# Tuning a minibinder against a DUF4827 domain-containing protein

The starting design is a helical, 69-residue minibinder for a DUF4827 domain-containing protein from Bacteroidales. All structures here are computer models, and every outcome is a prediction drawn from them.

Target sequence: MKRIHSVIILFSVLLTFATSCKDRMSYSDYLKEERKAIELLIHRNNFSVLETFPKNGVFNENDFYKDPETGVYFNIIDYGDTTKNLVPSEKIFARFSGMYFMKDTVEFSNQTSAMPFEMAFAGPVNNDTKNYYTVPGLAVPLTRVGHNGIVRLIVPFNMGSANDRQQFQPTYYDYVEYRFENQIW

Starting design: PSPLERLVDSILGPDDTPEEVAEKLADVVESGPSIEETFRAHVRRMPDLSPGFQALVLDRLEELVRERQ

Predicted structure:
């Protein structure tokens, strides 16, 4: 019991939200609010949702395929070099621009920063592998794109980082470029 | 953890905004370590941070260090 209280102290930000009175949103309420936010994002940007992957592999500029297993939406701008496979634990570097869009819009980019974002490859994203990824949503396109691949993403909060899941915040990336540790030269 | 990682961990609070984190890390960079070393120490101590939060911190840190030259 007391160890649970000590762990909760580490998340004081979450406690400040928990002191708001008698109403708590359920997990299903957060999912509904997320769905509304994603629908609004799609509407405002005139995006089209594809229920099946394009047969010719070609996306129109505003098309997003919704992956049925993960709920991640993506558009493939450039497939990159798909002739070499990622190996287990290989570092994946990502350069991106994106935003949080559900509450206040907060834009971010690391395209010109000194360092890219990095995570280790843990295989195709599924229920067994997602917990080995820092951000499983960023890894979803890797079954289809290779080194120098470029995508756009809409990532529901359950496929985000641990902090995104805890804060119930989806993200939109208008640009993600992948580089693979063993292919950078 | 390395001495740099302990230093970084000791100055960051759980409620810090990206701006507050960047300001504290800039103080560390002024003491000697590079931006890259300091930011890697931050990420290693806070592995659950979102890509957006990390990007906001790094962008502001680079700006602050440049301004303080």
């Amino acid at each position: 019991m007391k160890r649970i209280h000590s762990v909760i102290i580490l998340f004081s930000v979450l406690l400040t939200f928990a002191t708001s009175c008698k109403d708590r949103m359920s997990y299903s309420d957060y999912l509904k609010e997320e769905r509304k936010a994603i629908e609004l994002l799609i509407h405002r940007n005139n995006f089209s949702v594809l229920e099946t992957f394009p047969k010719n592999g070609v996306f129109n500029e505003n098309d997003f395929y919704k992956d049925p297993e993960t709920g991640v939406y993506f558009n493939i701008i450039d497939y990159g070099d798909t002739t070499k496979n990622l190996v287990p634990s290989e570092k994946i570097f990502a350069r991106f621009s994106g935003m949080y869009f559900m509450k206040d819009t907060v834009e971010f980019s690391n395209q010109t920063s000194a360092m890219p974002f990095e995570m280790a490859f843990a295989g195709p994203v599924n229920n067994d592998t997602k917990n080995y990824y820092t951000v499983p949503g960023l890894a979803v396109p890797l079954t289809r794109v290779g080194h120098n691949g470029i995508v756009r993403l809409i990532v529901p909060f359950n496929m985000g980082s641990a902090n995104d899941r805890q804060q119930f915040q989806p993200t939109y990336y208008d640009y993600v470029e992948y580089r693979f540790e063993n292919q950078i030269w | 953890p390395s001495p740099l990682e302990r230093l970084v961990d000791s100055i960051l609070g759980p409620d810090d905004t990206p701006e507050e984190v960047a300001e504290k890390l800039a103080d560390v960079v002024e003491s000697g370590p590079s931006i890259e070393e300091t930011f890697r120490a931050h990420v290693r101590r806070m592995p659950d941070l979102s890509p957006g939060f990390q990007a906001l911190v790094l962008d502001r840190l680079e700006e602050l260090v440049r301004e303080r030259q």

The binder meets the target with helices 3 and 4 and the loop between them. Helix 3 gathers around target M115, and its R40 forms a salt bridge with target E118. The loop hydrogen-bonds to target N163 and Y100, while helix 4 lies across target F96, F108 and F117 and reaches S113 and A114. Mutations are always in the binder.

## Round 1: D48G

Loop residue D48 rests against target A162 and shares a backbone hydrogen bond with target N163. With glycine there, the design ranks higher, and D48G is kept. The A162 contact goes, the bond survives, and binder E62 settles against target A114. Glycine's flexibility may suit a loop that binds through its backbone.

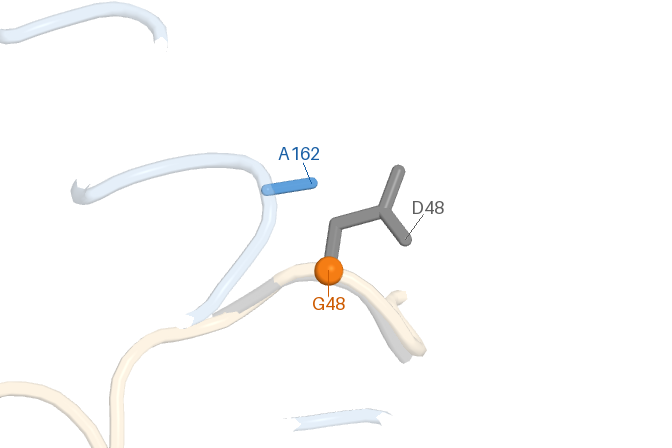
D48G beside target A162, with the old side chain gray, the new one orange and target residues blue. Only one of the repeated predictions is pictured each time, with dashes for its possible hydrogen bonds; a bond that most other predictions lack is treated as absent in the text.

## Round 2: L49A

The neighboring L49 only grazes target S161. Predicted affinity rises with alanine, and the mutation carries forward. A49 brushes target S161 and N163, so the leucine's bulk was probably contributing little.

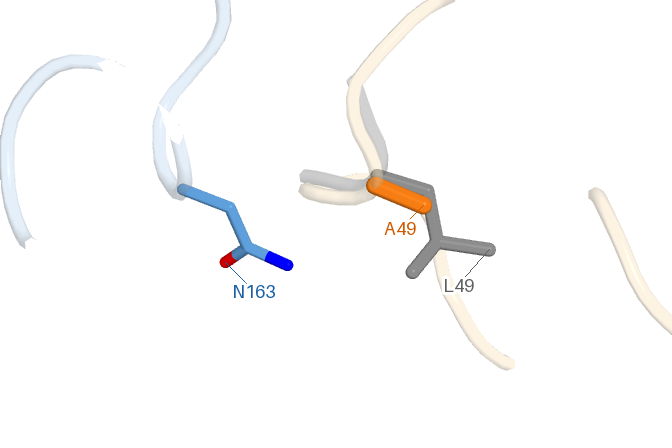
L49A near target N163.

## Round 3: P14D and E67Q

Neither P14, in a loop, nor E67, in helix 4, has a lasting contact with the target. The pair ranks lower and is dropped. The new residues also stay clear, so contacts do not explain the decline.

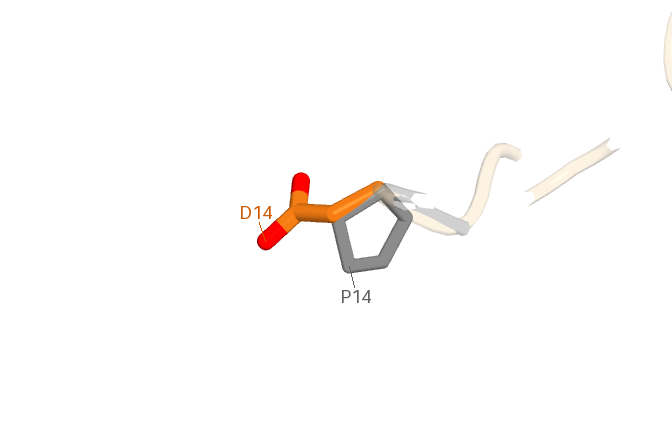
P14D, with no target residue close enough to draw.

## Round 4: V8L, M46R, Q54Y and L58A

V8 in helix 1 and M46 in the loop are off the interface. In helix 4, Q54 leans on target F117, and L58 on target S113 and M115. Predicted affinity falls sharply, and the complex cannot be modeled reliably. Trimming L58 could remove nonpolar cover from M115, but any of the four may be responsible.

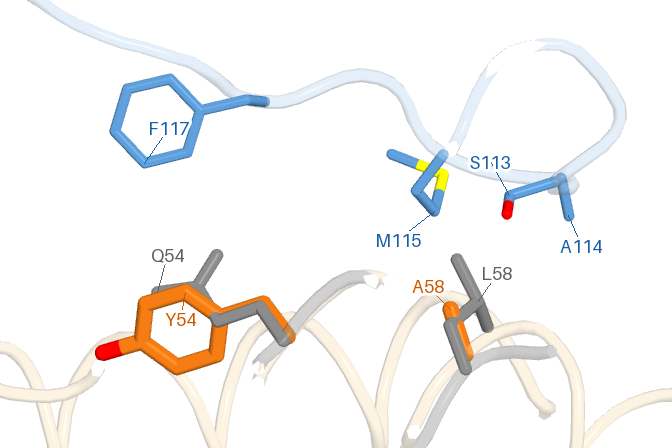
L58A and Q54Y with target S113, A114, M115 and F117.

## Round 5: S50Q and G52I

S50 hydrogen-bonds to target Y100, as does the backbone of G52 at the start of helix 4. This variant ranks far lower, with no dependable placement on the target. Both replacements are larger, and either might crowd the close approach to Y100.

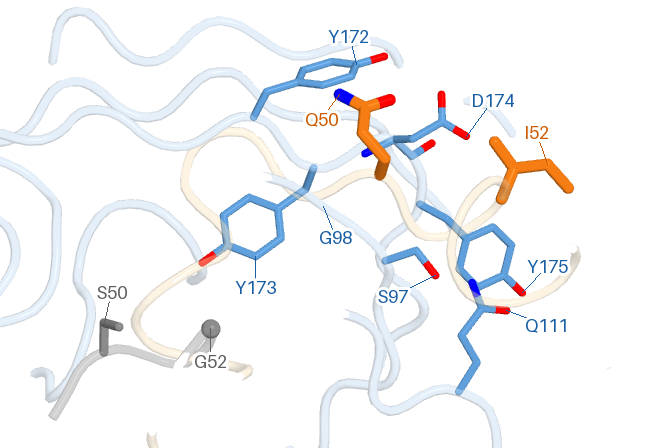
S50Q and G52I overlaid on the earlier pose, with nearby target residues including Y172, Y173 and D174.

## Round 6: P51L

P51 nestles among target F96, F117, V135 and L138. Leucine brings a large fall in predicted affinity. It keeps those partners and reaches target Y173, and binder D59 gains a hydrogen bond to target S113, but binder Q54 loses F117. Proline's compact, rigid ring probably fits the hollow and starts the helix better.

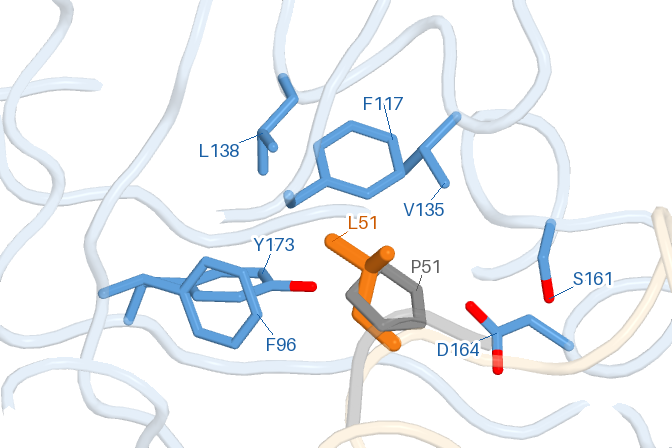
P51L among target residues including F96, F117, V135, L138 and Y173.

## Round 7: R40V

In the best design so far, R40 in helix 3 lies along target M115. The valine variant ranks much lower, and its position is uncertain. A short, branched side chain likely cannot cover M115 as well, and it has no charge to offer nearby target E118.

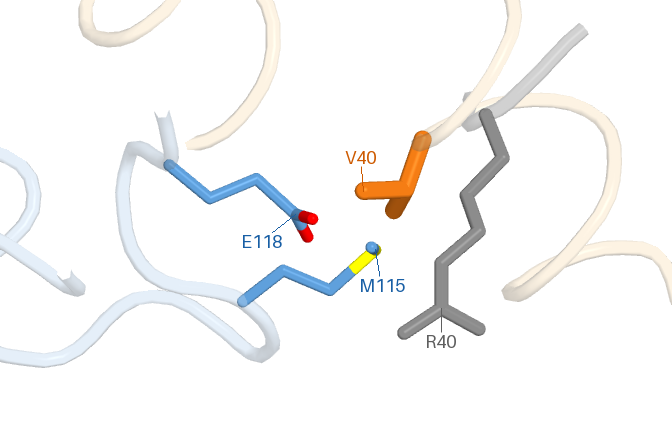
R40V overlaid on the earlier pose, with target M115 and E118.

## Round 8: A49W and L58V

A49 lightly touches target S161 and N163, while L58 sits against target S113 and M115. Predicted affinity falls steeply, and no convincing binding arrangement emerges. Tryptophan may crowd the loop, or valine may fall short of M115; the two effects cannot be separated.

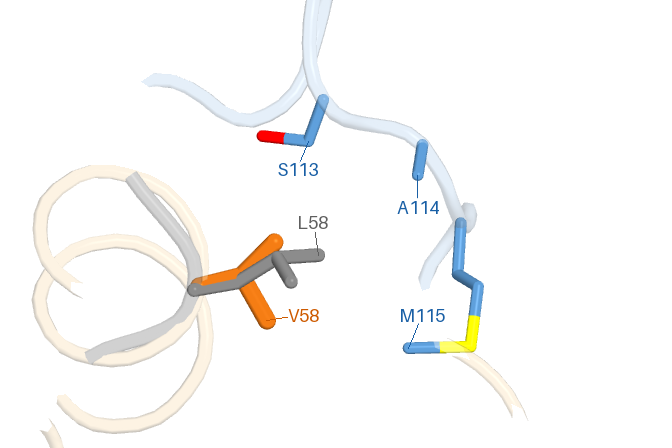
L58V with target S113, A114 and M115.

## Round 9: E30A and H42F

E30 in helix 2 and H42 in helix 3 both lie outside the interface. Together the mutations rank higher and join the best design so far. Neither new residue engages the target. A steadier binder fold is one possible cause, though the contacts give no answer.

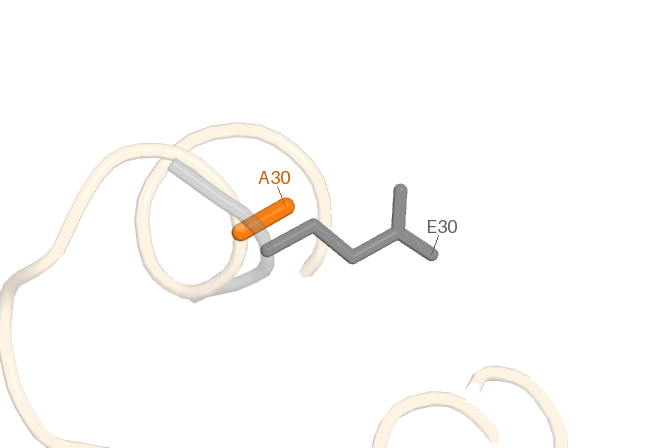
E30A, with no target residue within drawing range.

## Round 10: Q54W

Q54 lies against target F117. Tryptophan here ranks far lower and leaves the docking unresolved. Aromatic rings often pair well, but this double ring may be too large for the space beside F117.

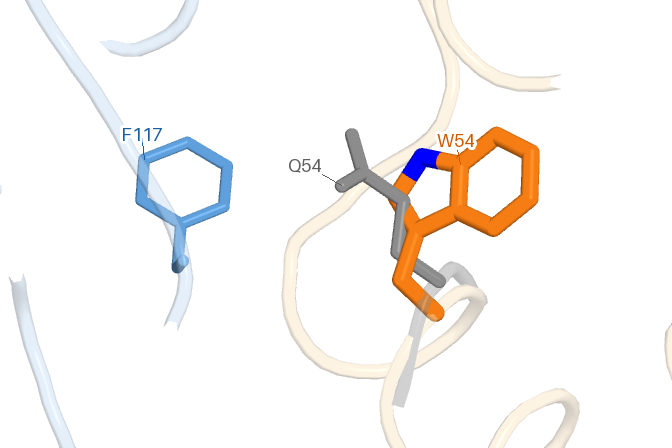
Q54W overlaid on the earlier pose, next to target F117.

## Round 11: E36D, Q54N, L58Q and E62I

E36 touches target M115, Q54 touches F117, and L58 touches S113 and M115. E62 meets target S113 and A114, hydrogen-bonding to the latter's backbone. Predicted affinity falls a long way, with no trustworthy model of the complex. Shortening positions 36 and 54, making 58 polar and removing the hydrogen-bonding group at 62 could each contribute.

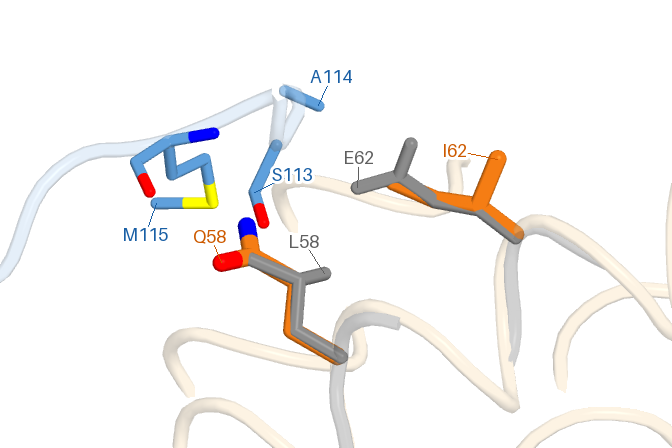
L58Q and E62I overlaid on the earlier pose, with target S113, A114 and M115.

## Round 12: D59N

D59, in helix 4, just skims target S113. Asparagine leaves the ranking about level and is not adopted. It hydrogen-bonds to target S113 and the backbone of S109, while binder P51 loses touch with target L138. These changes may offset each other, or the new bonds may be worth little in competition with water.

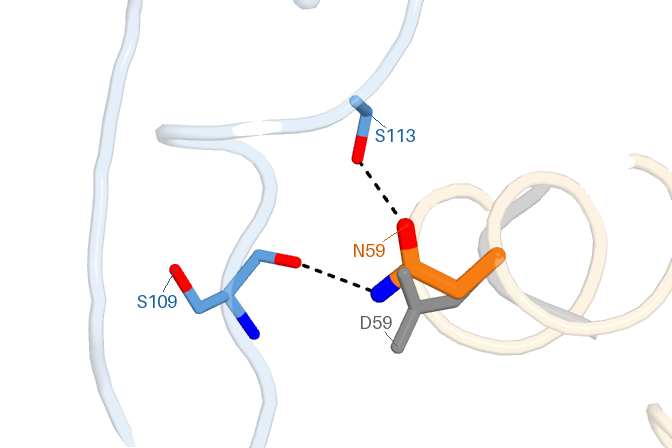
D59N with target S109 and S113.

## Round 13: A55M

A55 presses against target F108. With methionine, the design ranks much lower and cannot be placed with confidence. The helix probably runs too close to the ring to admit a long side chain.

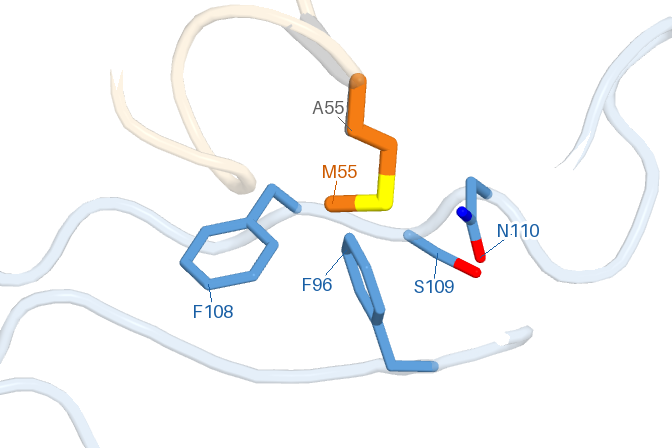
A55M overlaid on the earlier pose, with target F96, F108, S109 and N110.

## Round 14: A49V, A55V, L58E and E62K

A49 brushes target S161 and N163, A55 meets F108, L58 covers S113 and M115, and E62 contacts S113 and bonds to A114. Predicted affinity falls heavily, and the binding geometry is in doubt. Added bulk at the alanines, a charge beside M115 and the charge reversal at 62 are all plausible causes.

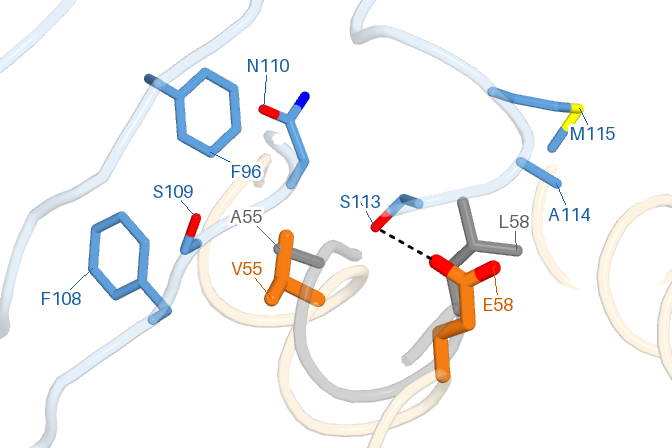
A55V and L58E with target residues including F108, S113 and M115.

## Round 15: P14D, M46R, Q54Y and D59G

P14 and M46 are off the interface, Q54 rests on target F117, and D59 skims target S113. The combination ranks higher, and all four are kept. Y54 maintains the F117 contact, while D14, R46 and G59 make no lasting ones. The backbones of binder S50 and G52 gain hydrogen bonds to target S161 and Y100, respectively.

Tyrosine's single ring may fit where tryptophan's double ring does not, but no one mutation can take the credit. The result shifts suspicion in round 4 toward V8L or L58A, and in round 3 toward E67Q, although the surrounding sequence differs.

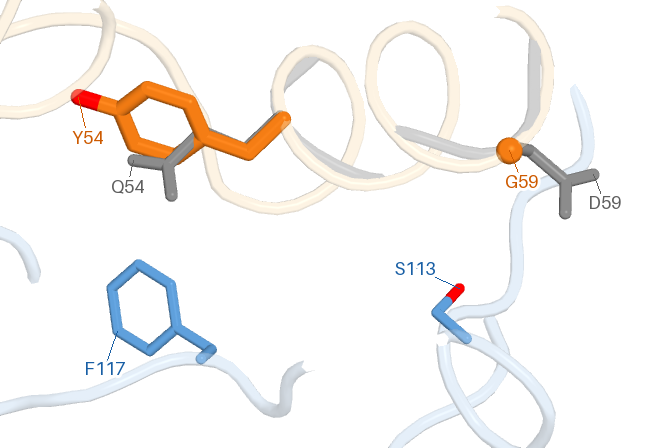
Q54Y and D59G with target S113 and F117.

## Round 16: F53H

F53, in helix 4, hydrogen-bonds to target Y100 through its backbone. Predicted affinity is essentially unchanged with histidine, so phenylalanine stays. The bond persists, as expected of a contact that does not use the side chain.

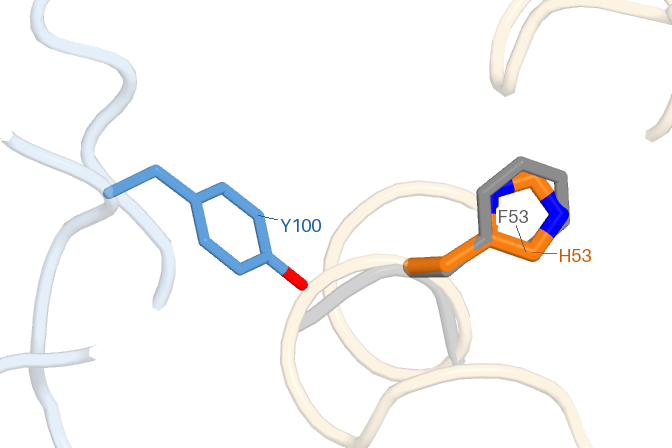
F53H beside target Y100.

## What this target wants from a binder

The best design overall comes from round 15 and carries P14D, E30A, H42F, M46R, D48G, L49A, Q54Y and D59G. It ranks far higher than the start, and its interface is modeled with confidence.

Final design: PSPLERLVDSILGDDDTPEEVAEKLADVVASGPSIEETFRAFVRRRPGASPGFYALVLGRLEELVRERQ

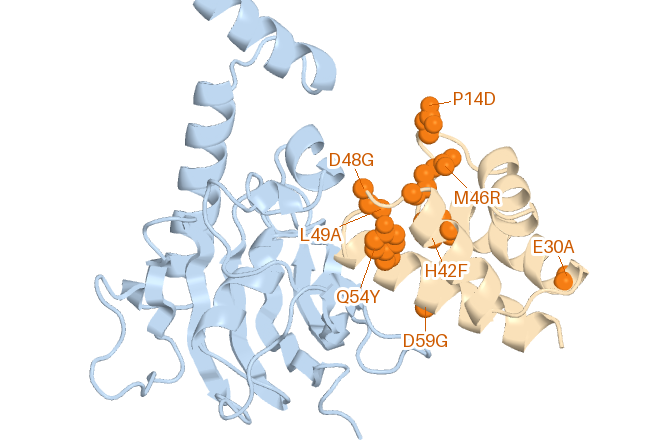
The final complex, with the target pale blue, the binder pale orange and side chains that differ from the start as orange spheres.

The predictions favor small residues leading into helix 4. Binder G48 and A49 each improve the ranking, and G48, S50, G52 and F53 hydrogen-bond to target N163, S161 and Y100, mostly through the backbone. They also favor proline at 51 for the hydrophobic hollow around target F96 and F117, tyrosine or glutamine at 54 against F117, and alanine at 55, which shares target F108 with binder L56.

Around target M115, the models favor long side chains: binder E36, F39, R40 and L58, with R40 also pairing with target E118 and E62 bonding to target A114. Every variant replacing L58 ranks far lower, though it is never changed alone. Positions 53 and 59 appear more tolerant.

The clearest mutations to avoid are R40V, P51L, Q54W and A55M, and enlarging positions 49, 50 or 52 looks risky. In these models, a close fit seems to matter more than added contacts.